# Reshaping a nanobody interface with a DUF371 protein

The starting design was a 119-residue nanobody that sat against the largely hydrophobic strands and adjoining loops of a DUF371 domain-containing protein.

Target sequence: MVIISKEYLEARGHPMIRALHTTTFEITKDSDIGPRGDCIIGVKLDRGVGELDEKFKNILRKDFSIVLIALYTEDNIGDIVIATGSSKLLLSDNRRIVVRKSSFIGPETLAIRANKAARDINREFIKRIQDTSIKIYIELYAIDLEDSINPRLNMLLKLM

Starting nanobody: QVKLQESGGGLVQPGGSLRLSCASSVPVSGFLFVGWYRQAPGKQRELVAGIRFNGGIKYADSVKGRFTISRDDAKNTVFLQMNSLTTEDTAVYYCNALLYGDGRVNEYWGQGTQVTVSS

In silico complex, binder last:
């Protein structure tokens, strides 16, 4: 049986969202987007990656874990991004969440080896969120594909 | 409805080989995860081998070097090649898959296939 932890986050749209970056996307607590913000797909984020629940973070720090990111508006326009966790994730930045196609990790990195970066996100969704009045719902799933904590611990205790 | 059907189990002597198959009613290329679990009498179900959406593979330590998992997208089938079998490999083997749909992550199981390693 796999272990799943969920997080729910909210952000807002912005007219300057371009979502053209080829290797990352970012959601930020900032309210504005600078000229180099091609990766930003949401502003006024409620919690950065460091503020996520510890159970959720513990699953993300498993090298075989899967991370699913569901993004959608109130009228159910959205997209799904799938990525992996890593034992090297820092999960310490309190202002942003970054998802990467590469394996690079910074304090803000939620997940790596993603199947989509900003450019790859559904363009109907991107067009919809080019408005500060639009709320973006963010559902995060951390999936532990090994039942390694509970069954392995029990098995080790029985063998020892 | 997603259906997984295992085949290829049976009785085999120690040192022998078996190949398990898991046929899927939907494209296996869409799975977040697909793999094999096993459950021996009196033990908890444990992961044997699995493949993530991006092709990453994991093996249990007890089967590394002896078992090989593979996925054939054209046949919608996942395979487990089991070599150098021992009596400790005796278990019911289950195919397991994860798929996102209807706003959630859904888990699917096959009915299982018995593998018995006995002289």
């Amino acid at each position: 049986m796999v272990i799943i932890s969920k997080e729910y986050l909210e952000a807002r749209g912005h007219p300057m969202i371009r979502a053209l970056h080829t290797t990352t996307f970012e959601i930020t607590k900032d309210s504005d987007i600078g000229p180099r913000g091609d990766c930003i797909i949401g502003v006024k984020l409620d919690r950065g990656v460091g503020e996520l629940d510890e159970k959720f973070k513990n699953i993300l720090r498993k090298d075989f874990s899967i991370v699913l990111i569901a993004l959608y508006t109130e009228d159910n326009i959205g997209d799904i991004v799938i990525a992996t966790g890593s034992s090297k994730l820092l999960l310490s930045d309190n202002r942003r969440i970054v998802v990467r196609k590469s394996s690079f990790i910074g304090p803000e990195t939620l997940a790596i080896r993603a199947n989509k970066a900003a450019r790859d996100i559904n363009r109907e969704f991107i067009k919809r969120i080019q408005d500060t009045s639009i709320k973006i719902y963010i559902e995060l799933y951390a999936i532990d594909l090994e039942d390694s904590i509970n069954p392995r611990l029990n098995m080790l205790l029985k063998l020892m | 409805q997603v259906k997984l059907q295992e085949s290829g189990g049976g009785l085999v002597q120690p040192g022998g080989s078996l190949r398990l198959s898991c046929a899927s009613s939907v494209p296996v290329s869409g799975f977040l995860f697909v793999g094999w679990y096993r459950q021996a009498p009196g033990k908890q179900r444990e992961l044997v081998a699995g493949i993530r959406f991006n092709g990453g593979i994991k093996y249990a330590d007890s089967v590394k070097g002896r078992f090989t998992i593979s996925r054939d997208d054209a046949k919608n089938t996942v395979f487990l090649q089991m070599n150098s079998l021992t009596t400790e490999d005796t278990a019911v083997y289950y195919c397991n898959a994860l798929l996102y749909g209807d706003g959630r992550v859904n888990e699917y199981w096959g009915q299982g296939t018995q593998v018995t390693v006995s002289s």

All structures and binding outcomes here were predicted by modeling, not measured. Numbering runs sequentially along each chain, without an antibody scheme.

The binder's Leu32 in CDR1, Phe53 in CDR2, and Tyr100 and Val105 in CDR3 lay across the strands. Its Phe33, Arg52 and Lys58 gathered around target Phe64 in a neighboring loop.

## The hydrophobic strands

The first trial combined G50S and Y100W. Binder Gly50 had grazed target Phe64, while Tyr100 had rested on target Leu68, Ile80 and Tyr141. By the model's reckoning, the variant was a far weaker binder than the starting design. No reliable pose emerged, so contacts could not explain the loss.

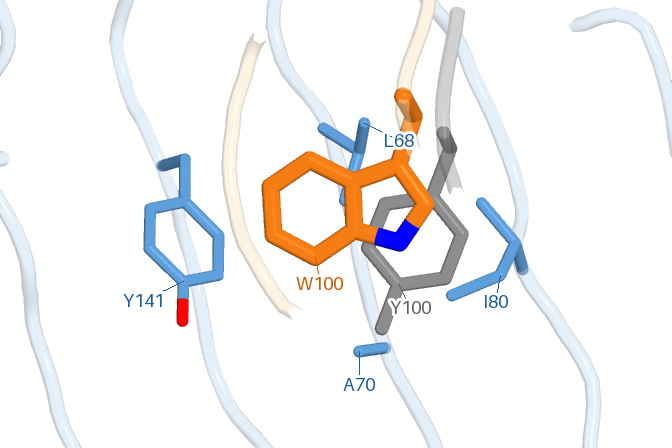
Y100W near target Leu68, Ile80 and Tyr141, with the old side chain gray, the new one orange and target residues blue. Throughout, dashed lines are the polar contacts of just the one model drawn; only those that persist from model to model count as bonds in the text.

F53V and V105I changed the binder's cover for two target patches: Ile66, Ile82, Ala83 and Thr84 for the first, and Ile4, Tyr141 and Ile143 for the second. Placed in the starting design, they shifted predicted binding very unfavorably. The pose was again too uncertain to interpret.

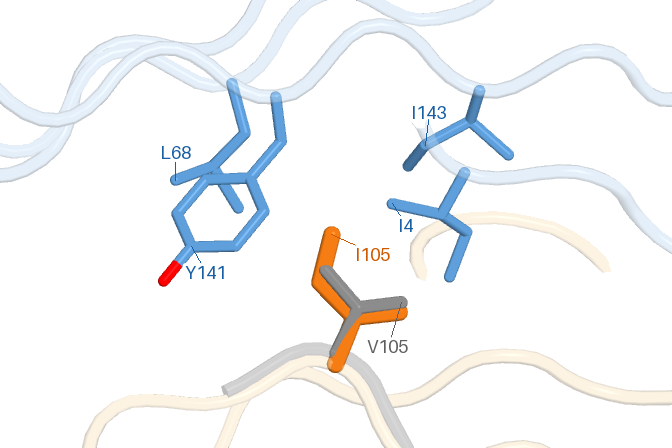
V105I near target Ile4, Tyr141 and Ile143.

L32F and F53L swapped two binder side chains that shared target Ile82, the leucine also touching target Leu68. Computed affinity came out far behind the starting design. Phe32 added target Ile66 and Ile143, but Leu53 scarcely reached the surface. Extra packing nearby apparently could not replace the ring at 53.

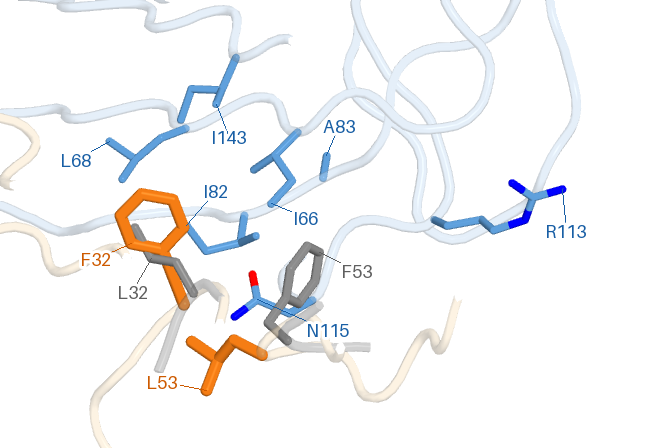
L32F and F53L near target Ile66, Leu68, Ile82 and Ile143.

## The loops beside CDR2

Next came R52I and R104E. Binder Arg52 had hydrogen-bonded to the target backbone at Asp63 and Ser65 and lain against Phe64, Ile66, Thr84 and Leu145; binder Arg104 had only brushed target Tyr141. In silico, the pair raised affinity, and it was carried forward.

Ile52 kept target Phe64 and Ile66, while Glu104 remained peripheral. Binder Asn54 gained a hydrogen bond to the backbone of target Arg113, though Tyr37 lost its bond to target Leu145. Less positive charge may have suited a surface bearing Arg113 and Lys6, but neither change was tested alone.

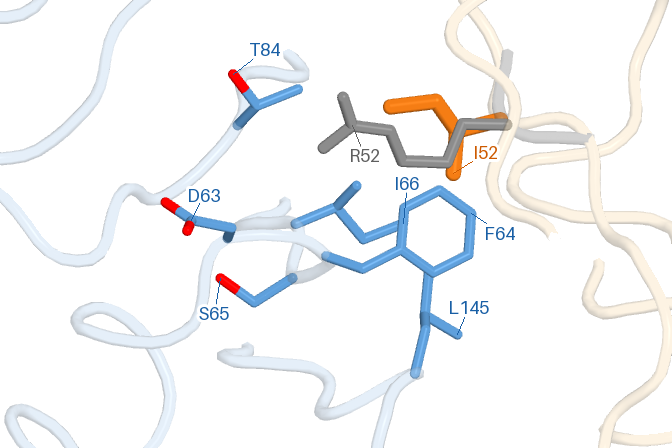
R52I near target Asp63, Phe64, Ser65 and Ile66.

N54L and E104Y replaced the binder's partner for target Arg113 and the glutamate near target Tyr141. The model judged this variant far weaker than the best design so far. Leu54 met target Asn115 and Tyr104 met target Leu156, but the nanobody shifted and its Phe53 lost much of its packing, a likely cause.

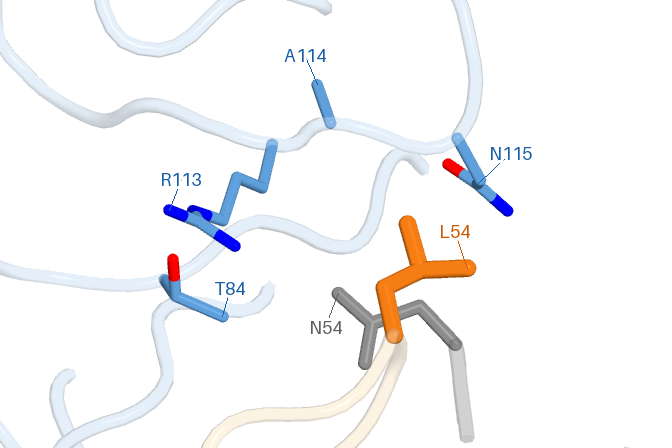
N54L near target Arg113 and Asn115.

N54D and G103N altered binder residues that hydrogen-bonded to target Arg113 and Tyr141, respectively. Placed in the best design so far, they left predicted binding about where it was and were not kept. Asp54 formed a salt bridge with that arginine and Asn103 preserved the backbone bond, suggesting an even trade.

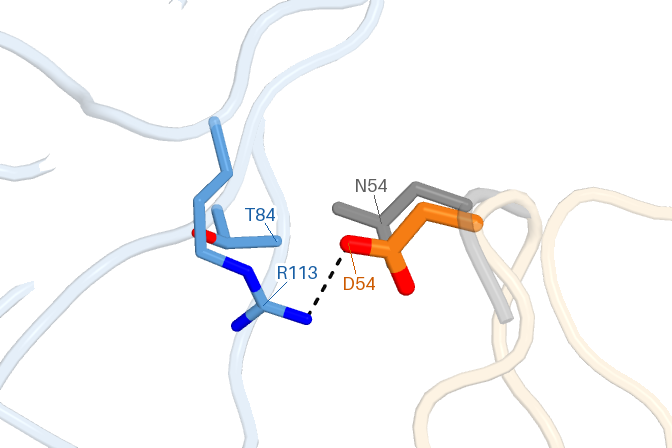
N54D near target Thr84 and Arg113.

## Across the strands and their margins

L32Y and Y100F changed binder residues that shared target Leu68. Modeled affinity, set against the best design so far, came out far behind. Tyr32 retained target Leu68 and Ile82, but Phe100 held only target Ile80 as the pose moved. Added bulk at 32 or the missing hydroxyl at 100 may have unsettled the fit.

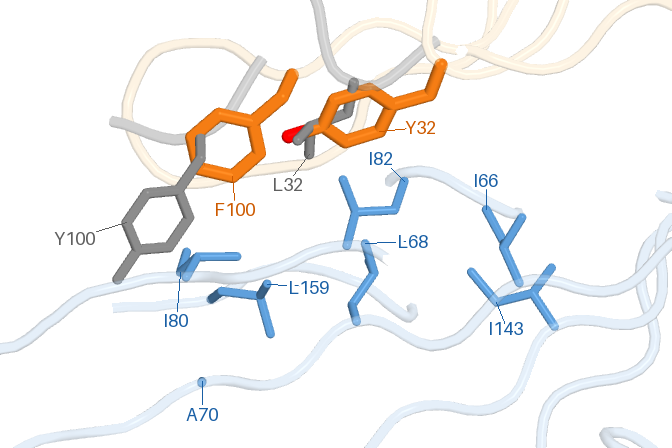
L32Y and Y100F near target Leu68, Ile80 and Ile82.

F33W enlarged a binder residue touching target Phe64 and Leu145, and V105I enlarged one touching target Ile4, Tyr141 and Ile143. In silico, they lowered affinity. Trp33 kept its partners, but Ile105 retained only target Ile143, and binder Tyr100 lost target Tyr141. That spot perhaps accommodated valine more easily.

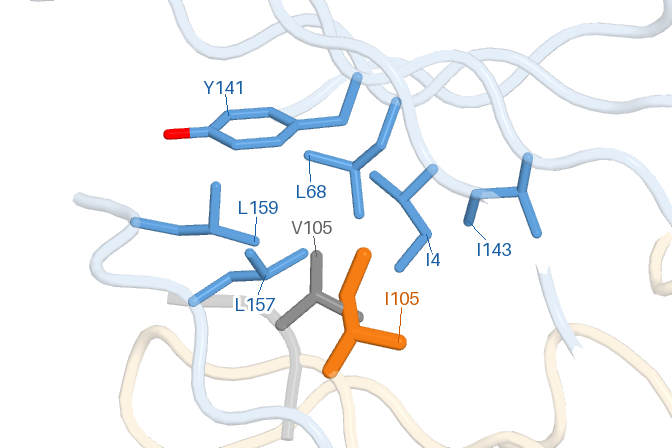
V105I near target Ile4, Leu68, Tyr141 and Ile143.

I52Y and L98M followed. Binder Ile52 had touched target Phe64 and Ile66, and Leu98 had touched target Val2. By the model's reckoning, the variant bound far more weakly than the best design so far. Yet Tyr52 added target Thr84 and a bond to the Asp63 backbone, and Met98 added target Ile143. The contacts did not explain this result.

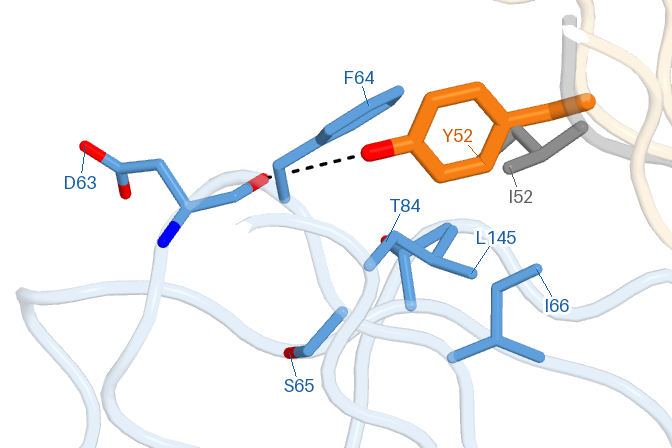
I52Y near target Asp63, Phe64, Ile66 and Thr84.

F53S and N54E replaced the binder's ring over target Ile82 and its hydrogen-bonding partner for target Arg113. Together they shifted predicted binding sharply downward. In an altered pose, Ser53 only skimmed target Ile82 and Glu54 lay against target Asn115. Serine was probably too small and polar to cover the patch.

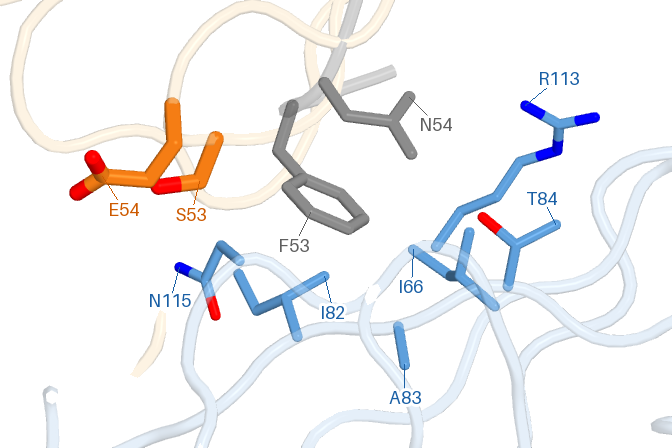
F53S and N54E near target Ile82, Arg113 and Asn115.

F53W enlarged that same ring, while E107Y replaced a binder glutamate resting on target Val2. Computed affinity fell behind the best design so far. Trp53 sat on target Ile82, Ala114 and Asn115, and Tyr107 hydrogen-bonded to target Ser148. The nanobody moved, however, and its Leu32 and Tyr100 left target Leu68, perhaps trading central packing for peripheral contacts.

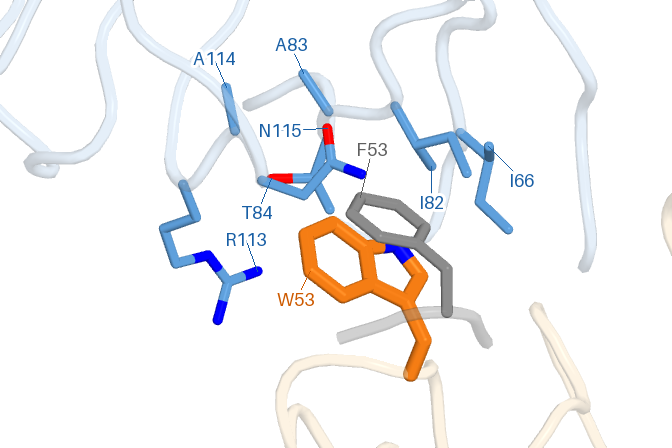
F53W near target Ile66, Ile82, Ala114 and Asn115.

## The charged rim

N54D returned alongside K58L. Binder Asn54 had bonded to the backbone of target Arg113; Lys58 had touched target Phe64 and formed a salt bridge with target Glu146. In silico, the pair raised affinity, and both changes were kept.

Asp54 bridged to target Arg113, while Leu58 kept target Phe64 without the old salt bridge. Binder Tyr37 and Glu107 gained hydrogen bonds to the target backbone at Leu145 and Val2, and binder Glu104 now paired with target Lys6. Leucine plausibly suited the neighboring aromatic ring, but the earlier N54D trial included G103N, so neither change could take sole credit.

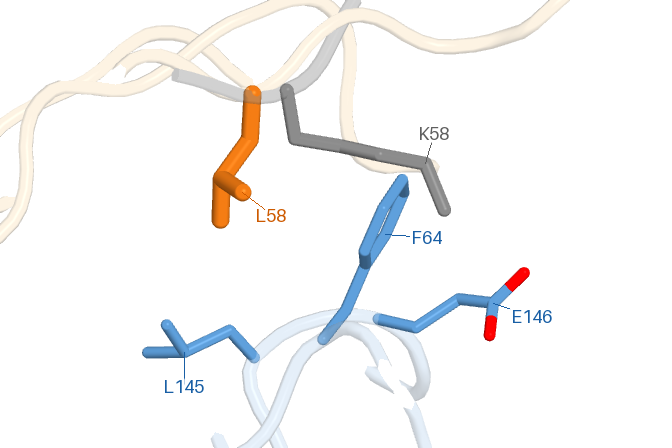
K58L near target Phe64, Leu145 and Glu146.

## The aromatic contacts and the target's N-terminus

F33Y and F53K changed the binder's rings on target Leu145 and the Ile82 patch, respectively. The model rated the variant weaker than the best design so far. Tyr33 kept its partner, but Lys53 held only target Ile82, and the salt bridges from binder Asp54 and Glu104 disappeared. A positive charge probably fitted poorly on hydrophobic surface near target Arg113.

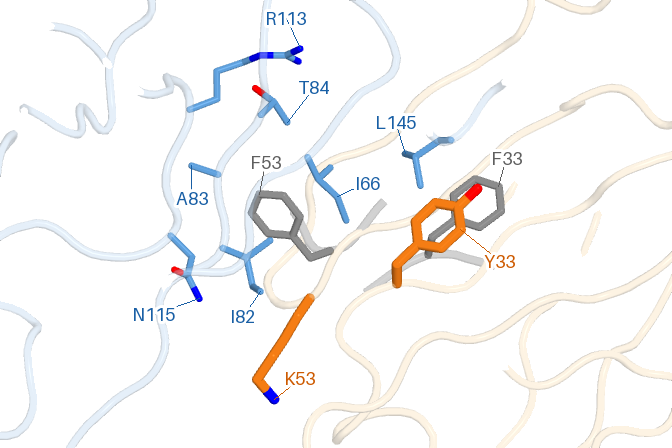
F53K and F33Y near target Ile82, Arg113 and Leu145.

Y100F removed the hydroxyl from the binder's ring on target Leu68, Ile80 and Tyr141, and E107Q neutralized its glutamate on target Met1 and Val2. They shifted predicted binding unfavorably. Phe100 kept its partners; Gln107 kept its hydrogen bond to target Val2 but stopped packing there, and binder Ile52 left target Ile66. These modest losses offered only a tentative explanation.

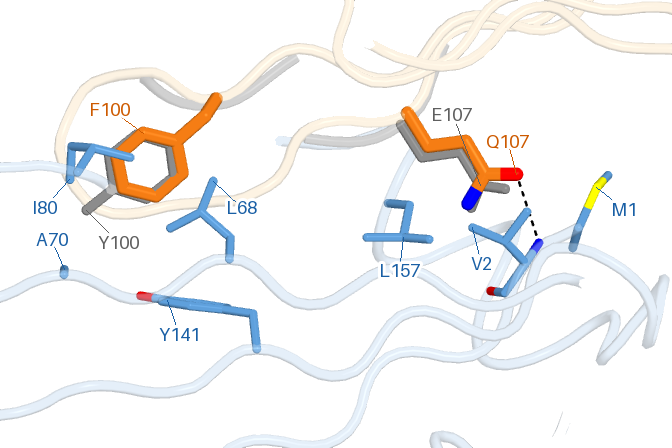
Y100F and E107Q near target Met1, Val2, Leu68 and Tyr141.

F53M and Y100S removed the binder's rings over target Ile82 and Leu68. Modeled affinity came out far behind the best design so far. Both replacements hardly touched the target, the pose moved, and bonds to target Arg113 and Tyr141 were lost. The rings had likely helped seat the whole nanobody.

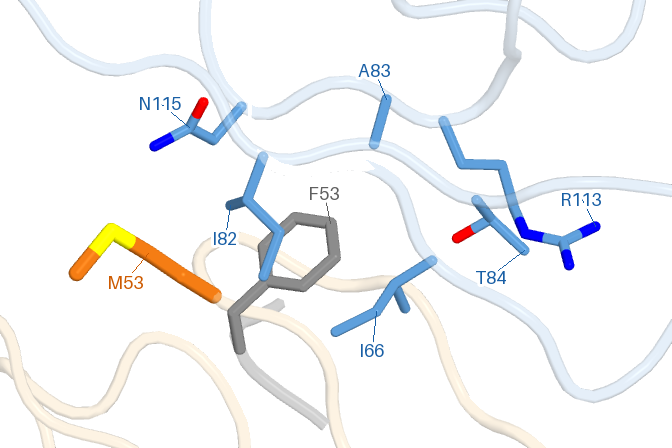
F53M near target Ile66, Ile82 and Asn115.

Y100E put charge in place of the binder's ring on target Leu68, Ile80 and Tyr141, while E107D shortened its side chain on target Met1 and Val2. In silico, affinity dropped. Both new residues made only glancing contacts, and binder Gly103 bonded to target Leu159 instead of Tyr141. Lost hydrophobic cover and shorter reach may both have contributed.

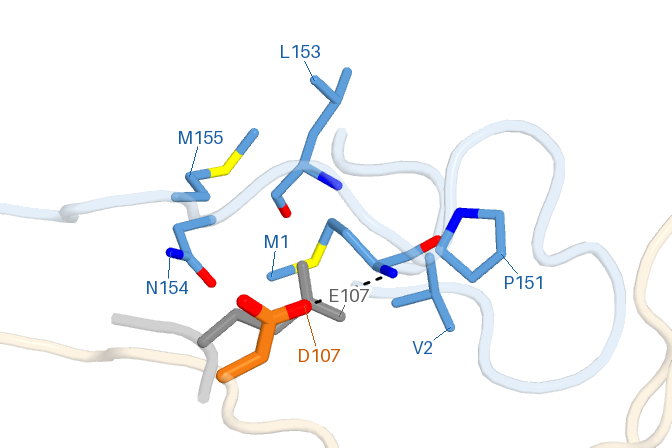
E107D near target Met1, Val2 and Leu153.

## Around target Ile66 and Lys6

I52R and E104R restored the binder's original arginines, replacing residues that touched target Ile66 and bridged to target Lys6. By the model's reckoning, the variant was weaker than the best design so far. Arg52 regained its bond to target Asp63 but sat near target Arg113, while Arg104 lost the salt bridge. Unfavorable charge was the likely reason.

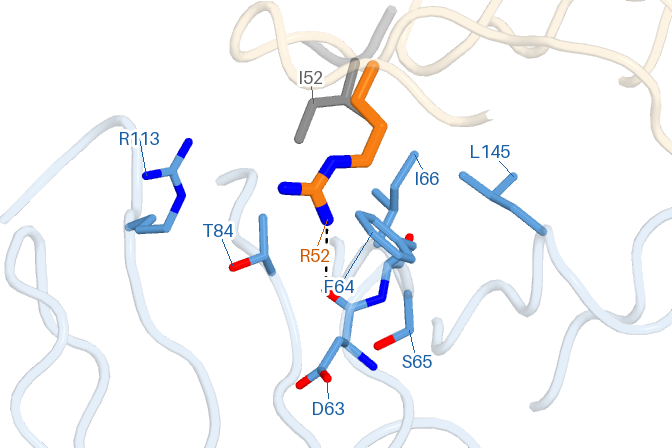
I52R near target Asp63, Ile66 and Arg113.

## The interface as a whole

The best design overall carried R52I, N54D, K58L and R104E. It had a confidently modeled interface and was predicted to bind far better than the start.

Final nanobody: QVKLQESGGGLVQPGGSLRLSCASSVPVSGFLFVGWYRQAPGKQRELVAGIIFDGGILYADSVKGRFTISRDDAKNTVFLQMNSLTTEDTAVYYCNALLYGDGEVNEYWGQGTQVTVSS

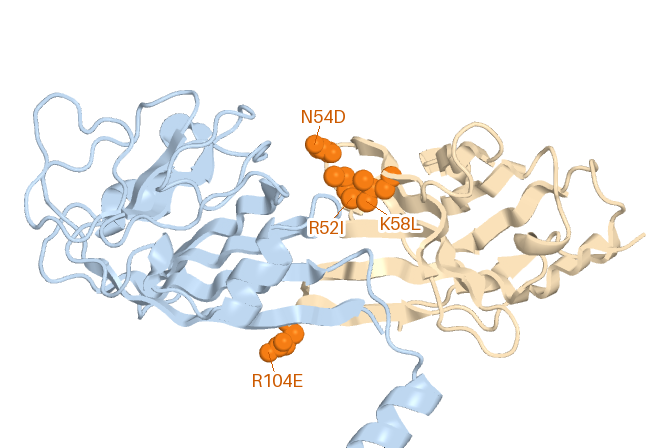
The final complex, with the target pale blue, the binder pale orange and side chains differing from the start as orange spheres.

The predictions favored a preserved hydrophobic center: binder Phe53 on the target's Ile66 and Ile82 patch, and Tyr100 on target Leu68, Ile80 and Tyr141, supported by binder Leu32, Phe33, Leu98 and Val105. Around it, they favored aliphatic side chains at binder positions 52 and 58, acids at 54 and 104 facing target Arg113 and Lys6, and glutamate at 107 reaching the target's N-terminus.

Because changes came in pairs, these individual preferences remained inferences. The predictions argued against replacing the ring at 53 or 100, even with another aromatic, adding bulk to the supporting residues, or presenting positive charge to the target's Arg113 and Lys6.